Student: The target is a chemotaxis phosphatase CheX-like domain-containing protein from Eubacteriales.

Target sequence: MDKRLEEPYLSSTKNTIKRMVGIDIYECKDEELENGEIISYGVGSIINFTGKIKGRFMIDLEVDLACKIASKMLGRPCFNLKDRAFIAAISELSSIIAGDANTYINDTHSLDLRLATPVAYTGKSIILLTPKVISSSFLCNTASGKIKLNIGFQGGLE

Starting minibinder: KSKVKSVKVIYLGFEDEDDDDPGPHSYLVLVDYIDEDGDEVTQVFLFEGVGMTKKELLKEAKKEVEKWVKKIEQ

The predicted pose of the binder on its target:
């Protein structure tokens, strides 16, 4: 596990959610994956990064929380999970979190990380088939819903 | 008995990576289907690979999704 990536991403998630929507994340717990699978709450986004290491960040959210976040980001009610504006807001959330985290990582550890385009999804479950990629999973709690985070990177191959 | 309606495959990497790059690579696969109760559902897969090209990982991902589709449509 590379703590240099985990902590910046956890901090960025907490800070971004607080800054953008006024919601406190009051705990994040390490979570072991059952059968190597992440079970989605129904809304998420994934963004890859590359540089001296390669990896990706995933945020997955309970639907009510995701709707609150999207509505705040858009400045208007947004509750339709199929709406392009909803999908774009959730994609942008992951980009903002990863951008902030990678800026800290680059300044602190000189990894020269760059972001790919985020992809948001709404769905039932996620199956990770990662025989050579190790990831870190966290379950985070807020008063408005739960958040799953997963950070996977090449440096965790052992 | 479930019925698959569509499969969408999205590469999560950078557009200009060499085809021979051994990764890591990632694909997101979204399968829209009608479940046994008649409800519309989306199954999401994330496939990741290191030491394999984009084409190799895509081939493996398609095989796994096809197996899953056959199983749920049984």
């Amino acid at each position: 596990m590379d703590k240099r990536l985990e902590e910046p991403y956890l901090s960025s998630t907490k800070n971004t959610i607080k800054r953008m929507v006024g919601i406190d994340i009051y705990e994040c717990k390490d979570e072991e994956l059952e059968n190597g699978e992440i079970i989605s709450y129904g809304v998420g986004s994934i963004i890859n990064f590359t540089g001296k290491i390669k990896g990706r960040f995933m945020i997955d959210l309970e639907v009510d929380l995701a709707c609150k976040i999207a509505s705040k980001m858009l400045g208007r009610p947004c509750f339709n999970l199929k709406d392009r504006a909803f999908i774009a807001a959730i994609s942008e959330l992951s980009s903002i979190i990863a951008g902030d985290a990678n800026t800290y990582i680059n300044d602190t550890h000189s990894l020269d990380l760059r972001l790919a385009t985020p992809v948001a999804y709404t769905g039932k479950s996620i199956i990770l088939l990662t025989p050579k990629v190790i990831s870190s999973s966290f379950l985070c709690n807020t008063a408005s819903g739960k958040i799953k985070l997963n950070i996977g990177f090449q440096g965790g191959l052992e | 008995k479930s019925k698959v309606k569509s499969v969408k495959v999205i590469y999560l990497g950078f557009e200009d990576e060499d085809d021979d790059d051994p990764g890591p690579h990632s694909y997101l696969v979204l399968v829209d289907y009608i479940d046994e109760d008649g409800d519309e559902v989306t199954q999401v897969f994330l496939f990741e690979g290191v030491g394999m090209t984009k084409k190799e990982l895509l081939k493996e991902a398609k095989k796994e999704v096809e197996k899953w589709v056959k199983k749920i449509e049984q």

Tutor: All structures here are computed, so every effect on binding is a prediction rather than a measurement.

Student: The first design makes Q43L in the binder's third strand, where Gln43 hydrogen-bonds to target Ser125. What happens?

Tutor: Predicted affinity is about the same, so the starting design remains the reference. Leu43 gives up the hydrogen bond and packs against target Ile126. That nonpolar contact may offset the loss, although backbone pairing with target Leu129 also disappears.

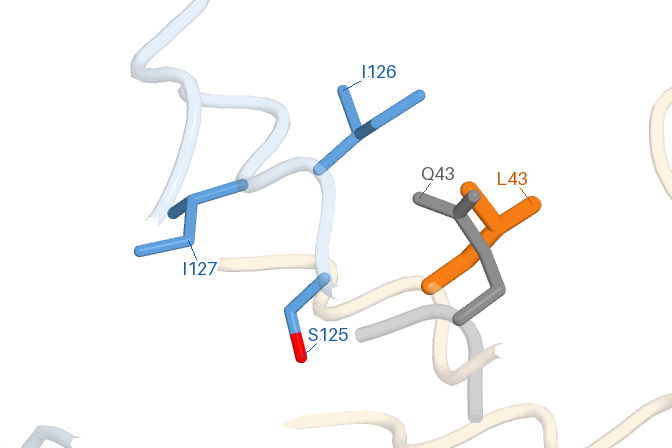
Q43L beside target Ser125, Ile126 and Ile127, with the old side chain gray, the new one orange and target residues blue. Here and below, any dashes link polar atoms that lie close in one sampled model; some don't hold up in repeat predictions, and the text doesn't count them.

Student: What about V9I, H25N and V41E together? Of the old residues, only Val41 has a steady contact, with target Lys124.

Tutor: This design is predicted to bind better and becomes the reference. Glu41 still packs against Lys124, and the other two stay off the target. An acid beside a lysine could help, but no salt bridge appears, and the three replacements cannot be judged separately.

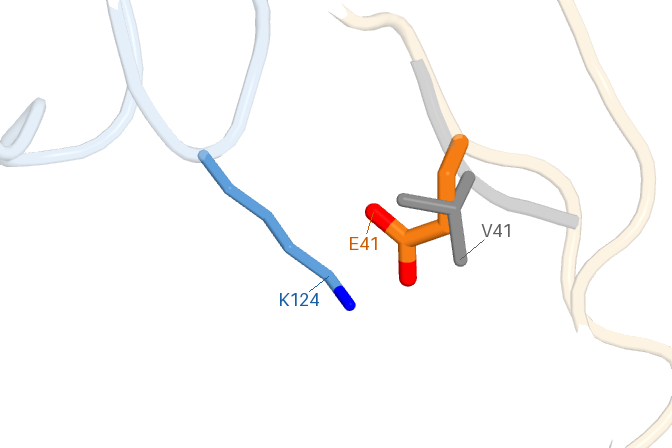
V41E next to target Lys124.

Student: Next come I10V, E41I and E48G. Ile10 touches target Val119, and Glu41 target Lys124. Glu48 forms a salt bridge with target Arg56, pairs with the backbone of Leu129 and packs against Thr130 and Val133.

Tutor: The predicted loss is large. Gly48 keeps neither the salt bridge nor the backbone bond, Val10 only grazes Val119, and Ile41 lies against target Lys124 and Ser125. Position 48 is my suspect, since glycine removes the charge and tends to loosen a strand.

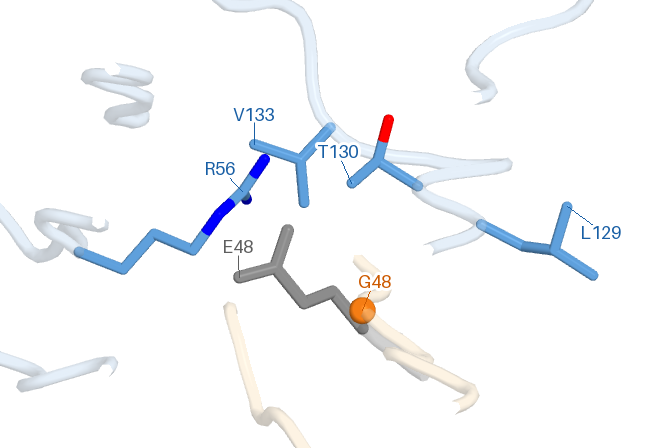
E48G with target Arg56, Leu129, Thr130 and Val133.

Student: And P24Y, E40D and E41K? Pro24 rests on target Lys54 and Gln154, Glu40 forms a salt bridge with target Lys82, and Glu41 touches target Lys124.

Tutor: Predicted binding is essentially unchanged, and the reference stays. Tyr24 covers target Lys54, Gly55 and Val133, while Asp40 and Lys41 make no lasting contact. A useful ring may be cancelling the losses beside the target's lysines.

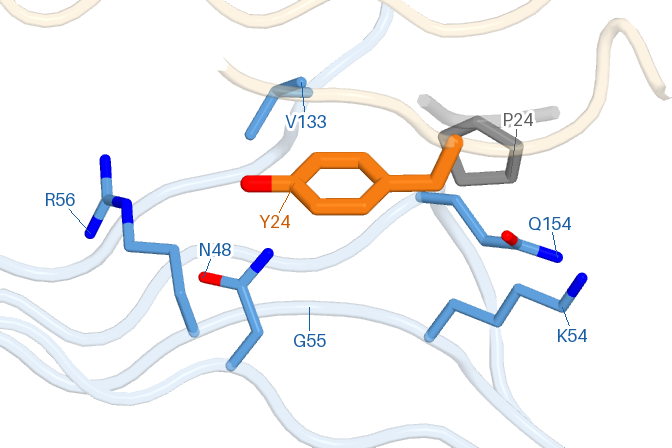
P24Y near target Lys54, Gly55, Val133 and Gln154.

Student: Now G23D, P24F and T42S. Gly23 just brushes target Lys54, Pro24 sits on Lys54 and Gln154, and Thr42 skims target Thr122, Gly123 and Lys124.

Tutor: The modelled interface improves, and this becomes the reference. Asp23 forms a salt bridge with Lys54, Phe24 packs against target Lys54, Gly55 and Gln154, and Ser42 makes a backbone hydrogen bond with Lys124. Lysine plausibly suits both an acid at its charged tip and a ring along its hydrocarbon stem, but the gain belongs to the whole set.

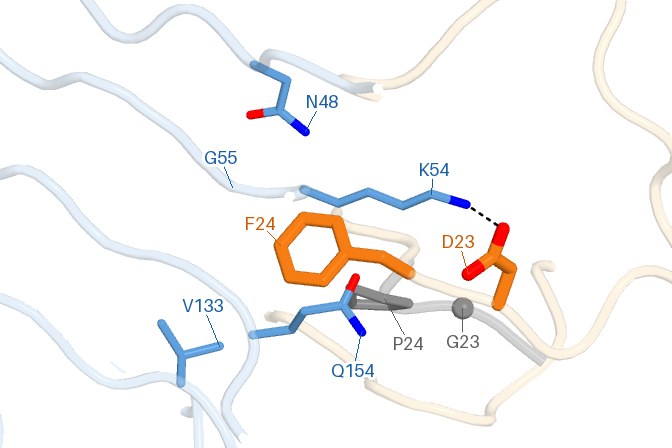
P24F and G23D around target Lys54, Gly55 and Gln154.

Student: What does K71R do? Lys71, in the binder's helix, has no regular contact with the target.

Tutor: Predicted affinity holds level, so it is not kept. Arg71 preserves the charge and stays clear of the target too.

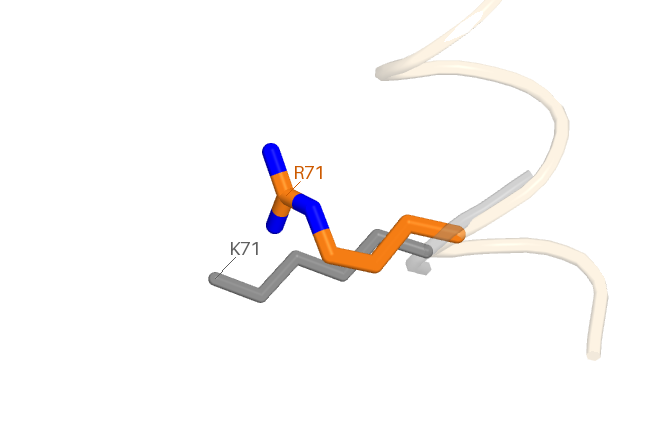
K71R, with no target residue close enough to show.

Student: And V7I, in the first strand? Val7 has no steady partner on the target.

Tutor: There is no appreciable predicted change, and the reference stands. Ile7 is a similar branched side chain, still outside the interface.

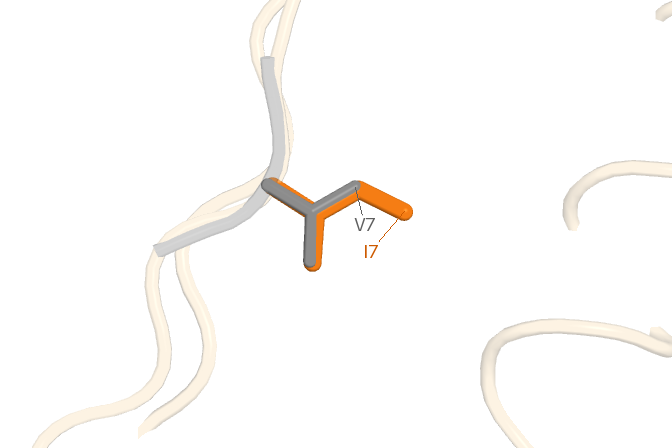
V7I, with no target residue in range.

Student: Consider F14T, Q43V and E64F. Phe14, in a loop, packs against target Thr50, Arg114, Leu115 and Ala116. Gln43 hydrogen-bonds to target Ser125, including its backbone, and touches Ile127. Glu64, in the helix, meets target Leu129.

Tutor: This design is predicted to bind much worse. Thr14 reaches only Ala116, Val43 hardly meets Ser125, and Phe64 makes no steady contact. Binder Val44 also loses its backbone bond to Ser125. Thinning several contact areas at once probably explains the size of the loss.

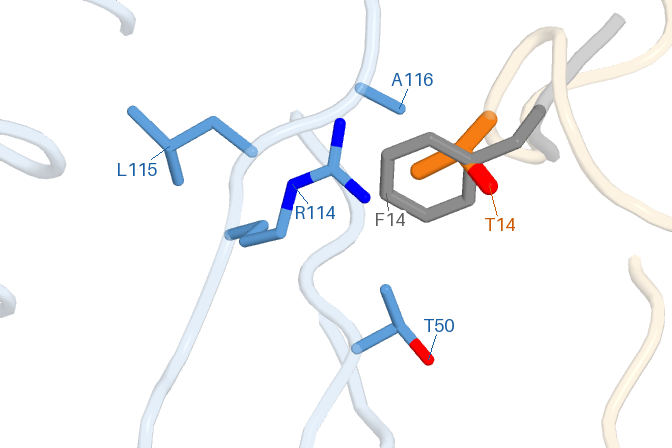
F14T with target Thr50, Arg114, Leu115 and Ala116.

Student: What about Q43N alone? It shortens the amide that bonds to target Ser125 and lies against Ile127.

Tutor: It is predicted to weaken binding. Asn43 retains a hydrogen bond to Ser125 but loses the one to its backbone, along with the Ile127 contact. Reach seems to matter: asparagine holds less of this strand without gaining the packing that leucine found.

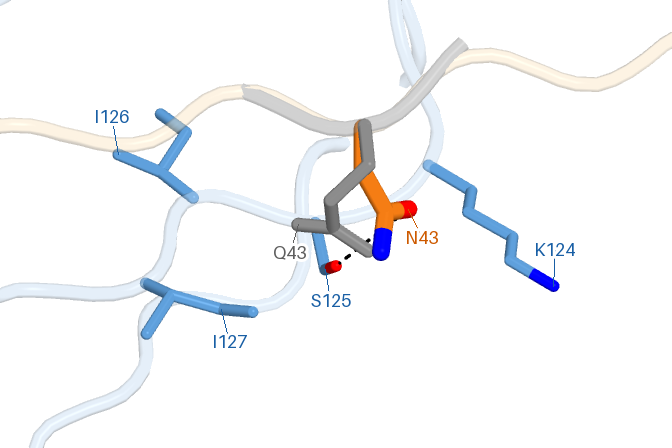
Q43N beside target Ser125, Ile126 and Ile127.

Student: Then E15N, Q43H and W68F? Glu15 has no steady contact, Gln43 holds target Ser125 and Ile127, and Trp68 grazes Ile127.

Tutor: Predicted affinity is lower. His43 packs against target Ile126 without bonding to Ser125, while Asn15 and Phe68 stay off the target. Binder Phe45 and Leu46 also lose their hold on Ile127, so the strand pairing may be disturbed, though by which replacement is unclear.

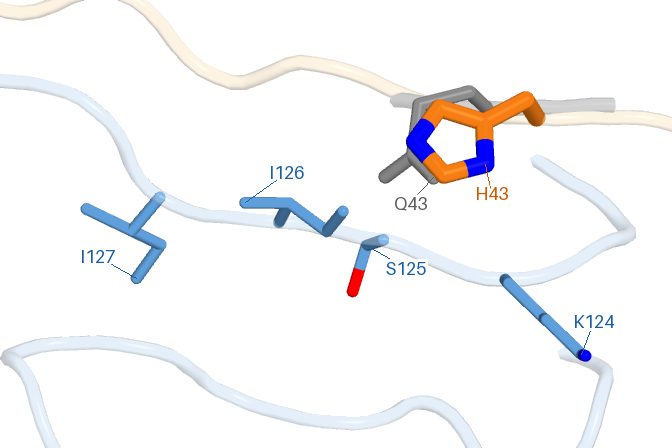
Q43H alongside target Ser125, Ile126 and Ile127.

Student: How does F45M fare? Phe45, in the third strand, packs against target Ile127.

Tutor: The modelled interface deteriorates. Met45 finds no steady contact, and binder Gln43 loses its packing against Ile127 too. A broad, rigid ring probably covers that isoleucine better than a flexible chain, even a hydrophobic one.

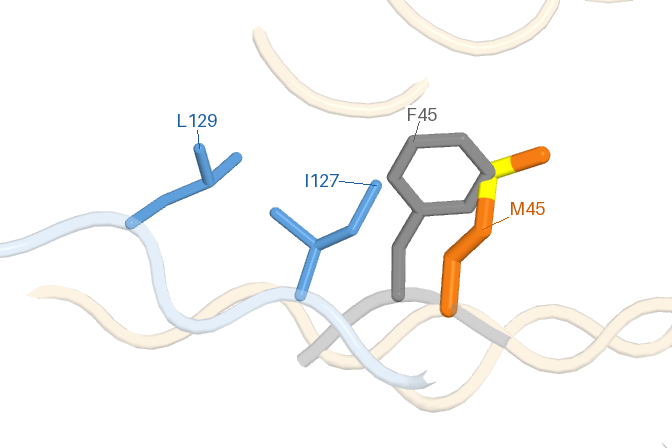
F45M near target Ile127 and Leu129.

Student: Next are E40N, F47A and E48D. Glu40 pairs with target Lys82, Phe47 packs against target Leu129, and Glu48 engages target Arg56, Thr130, Val133 and the Leu129 backbone.

Tutor: That gives a predicted loss. Asn40 drops the salt bridge, while Ala47 still touches Leu129 with a far smaller side chain. Asp48 keeps the Arg56 salt bridge and the Val133 contact, but loses Thr130 and the backbone bond. Charge alone may not suffice at 48, though the other replacements could equally be responsible.

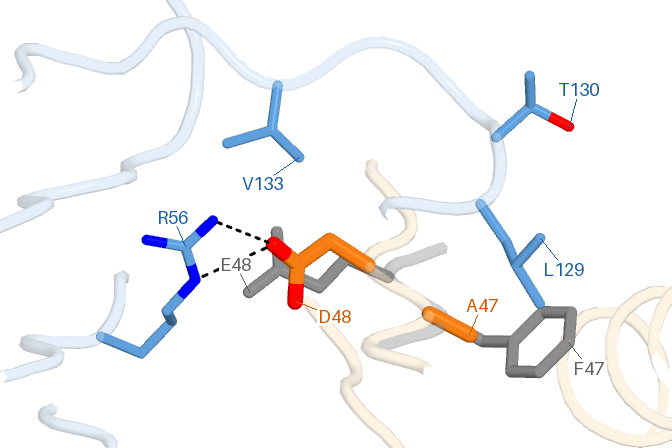
E48D and F47A with target Arg56, Leu129, Thr130 and Val133.

Student: What about E17I? In the current reference, Glu17 lies in a loop with no steady target contact.

Tutor: It is predicted to strengthen binding and is carried forward as the reference. Ile17 makes no steady contact either. Binder Phe14 gains packing against target Asn48, while Asp23 loses packing against target Lys54 but keeps its salt bridge. The loop may settle differently, but the contacts do not really explain the gain.

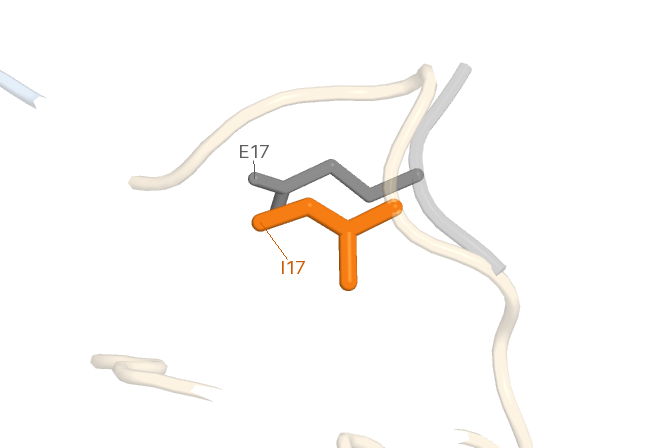
E17I, with no target residue near enough to draw.

Student: Now I10T, L12N and F14L. Ile10 touches target Val119, and Leu12 target Ile46 and Val119. Phe14 spans target Asn48 to Thr50 and Arg114 to Ala116.

Tutor: The design is predicted to bind worse. Thr10 and Asn12 still touch Val119, and residue 12 gains a backbone bond to Asn48 but loses Ile46. Leu14 reaches only Thr50 and Ala116. Polar groups on a hydrophobic patch and a smaller side chain at 14 could both contribute.

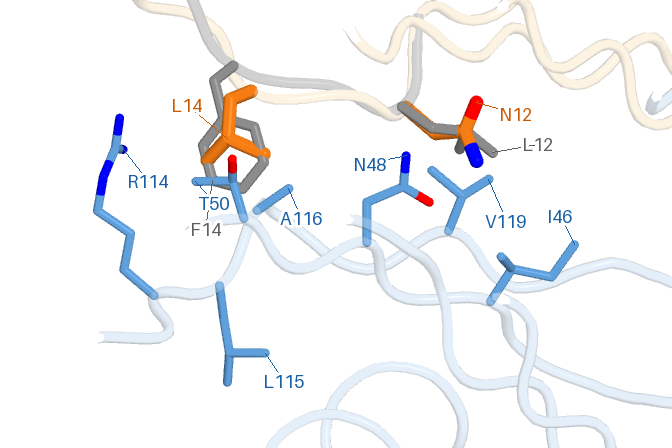
F14L and L12N among target Ile46, Asn48, Thr50, Ala116 and Val119.

Student: And G13A, F14W and Q43M? Gly13 brushes target Asn48 and Ala116, Phe14 covers the patch around them, and Gln43 bonds to target Ser125 and touches Ile127.

Tutor: Predicted affinity falls. Ala13 makes the same faint contacts. Trp14 keeps much of the patch but loses target Asn48 and Phe49, and binder Asp16 loses its salt bridge with target Arg114. Met43 packs against Ser125 and Ile127 without hydrogen bonds. The bigger ring may shift the loop, but its effect is not isolated.

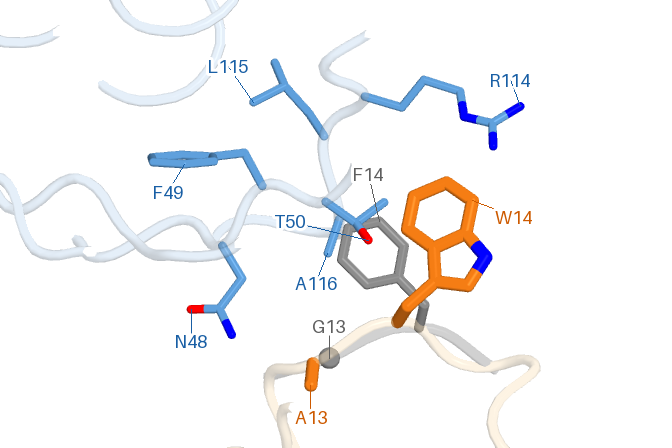
F14W and G13A near target Asn48, Phe49, Thr50, Arg114 and Ala116.

Student: What does E48A do alone? Glu48 has its salt bridge with target Arg56, packing with Thr130 and Val133, and a backbone bond to Leu129.

Tutor: It is predicted to weaken binding greatly. Ala48 keeps the backbone bond and the Thr130 contact but loses Arg56 and Val133. Since its backbone bond survives, the glutamate side chain itself appears crucial. That fits the large predicted loss in the glycine design and the milder one with aspartate, which retains the salt bridge.

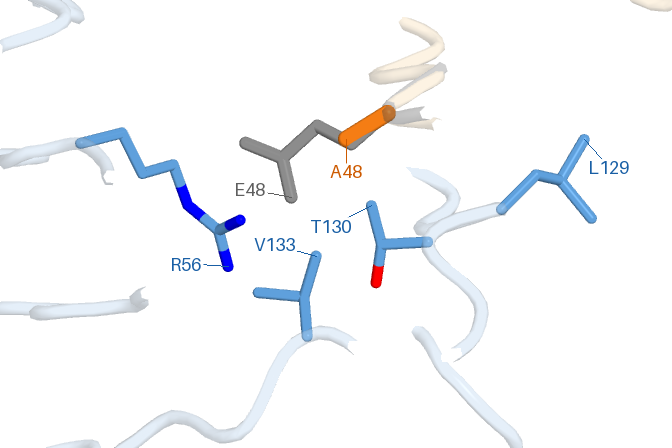
E48A facing target Arg56, Leu129, Thr130 and Val133.

Student: How about G13L, F14M and D23E? Gly13 skims target Asn48 and Ala116, Phe14 sits on the patch including target Thr50 and Arg114, and Asp23 pairs with target Lys54.

Tutor: The modelled interface deteriorates. Leu13 has no steady contact, and Met14 moves to target Ile46 and Val119, while binder Ile10 and Leu12 lose Val119. The Asp16 salt bridge to Arg114 goes too, suggesting a rearranged loop. Glu23 merely grazes target Gln154, so keeping the charge does not preserve the Lys54 pairing here.

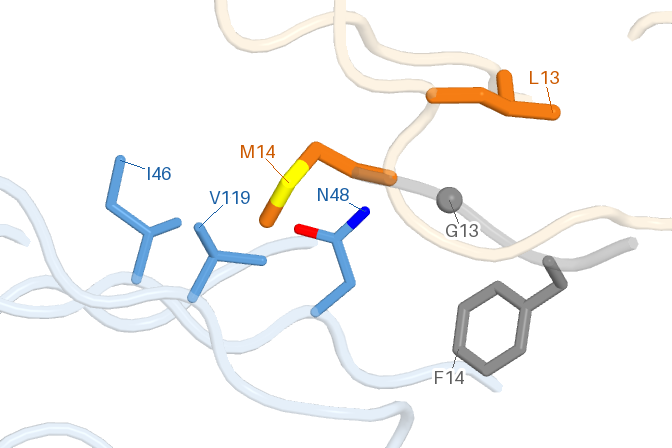
F14M and G13L near target Ile46, Asn48 and Val119, with the old binder laid onto the new pose.

Student: Take D23R, L28M and Q43E. Asp23 pairs with target Lys54, Leu28 packs against target Ile46 and Val119, and Gln43 holds target Ser125 and Ile127.

Tutor: Predicted affinity is far lower. Arg23 lies against Lys54, putting like charges where a salt bridge was. Glu43 keeps a bond to Ser125 but loses its backbone and Ile127, perhaps because a carboxylate cannot donate hydrogen bonds as an amide does. Met28 keeps its contacts and adds target Tyr121, making the charge changes likelier causes.

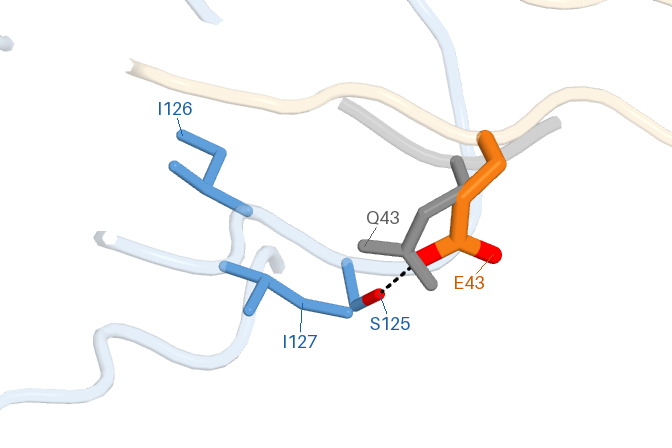
Q43E beside target Ser125, Ile126 and Ile127.

Student: And I10L, L30I and Q43R? Ile10 packs against target Val119, Leu30 grazes target Tyr121, and Gln43 bonds to target Ser125 and touches Ile127.

Tutor: There is a large predicted loss. Leu10 scarcely reaches Val119, Ile30 still grazes Tyr121, and Arg43 only brushes target Glu37, Ser125 and Ile127. Binder Val44 loses its backbone bond to Ser125, and Glu40 its salt bridge with target Lys82. A long, charged side chain may unsettle this end of the strand, though poorer packing at 10 could contribute.

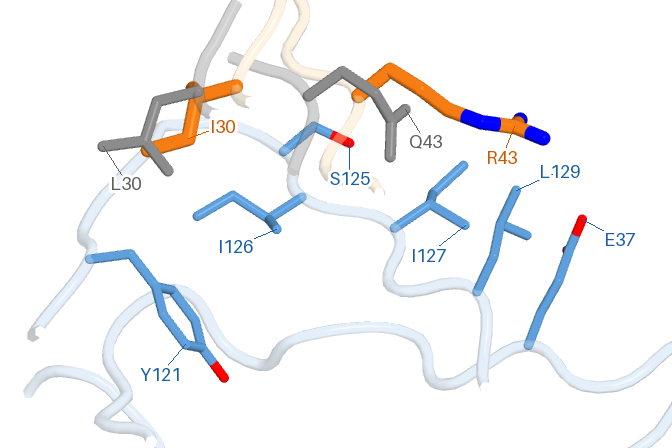
Q43R and L30I with target Glu37, Tyr121, Ser125 and Ile127.

Student: Which design is best overall?

Tutor: The reference reached with E17I, which also carries V9I, H25N, V41E, G23D, P24F and T42S. It is predicted to bind far better than the start, with a confidently modelled interface.

Its sequence is: KSKVKSVKIIYLGFEDIDDDDPDFNSYLVLVDYIDEDGDEESQVFLFEGVGMTKKELLKEAKKEVEKWVKKIEQ

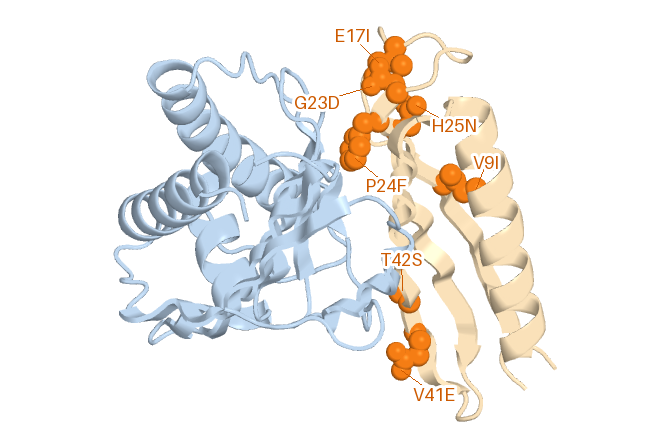
The final complex, with the target pale blue, the binder pale orange and side chains that differ from the start as orange spheres.

Student: So what does this target want from a binder?

Tutor: The predictions favor a strand that pairs, backbone to backbone, with target Lys124 to Leu129. Binder Val44, Phe45, Leu46 and Phe47 supply hydrophobic packing along it. Single replacements give the clearest evidence: glutamate at 48 to reach target Arg56, phenylalanine over methionine at 45 against target Ile127, and glutamine over asparagine at 43 beside target Ser125, although leucine is tolerated there in the starting design.

Combined replacements suggest keeping binder Phe14 on the patch around target Thr50 and Ala116, and hydrophobic residues at 10, 12 and 28 over target Ile46 and Val119. They also point to a ring at 24 beside target Lys54, with binder Asp16, Asp23 and Glu40 facing target Arg114, Lys54 and Lys82 respectively. Isoleucine is favored over glutamate at 17, for unclear reasons.

The predictions argue against stripping the side chain at 48 and, less directly, against a positive charge at 23, either charge at 43, or replacing Phe14.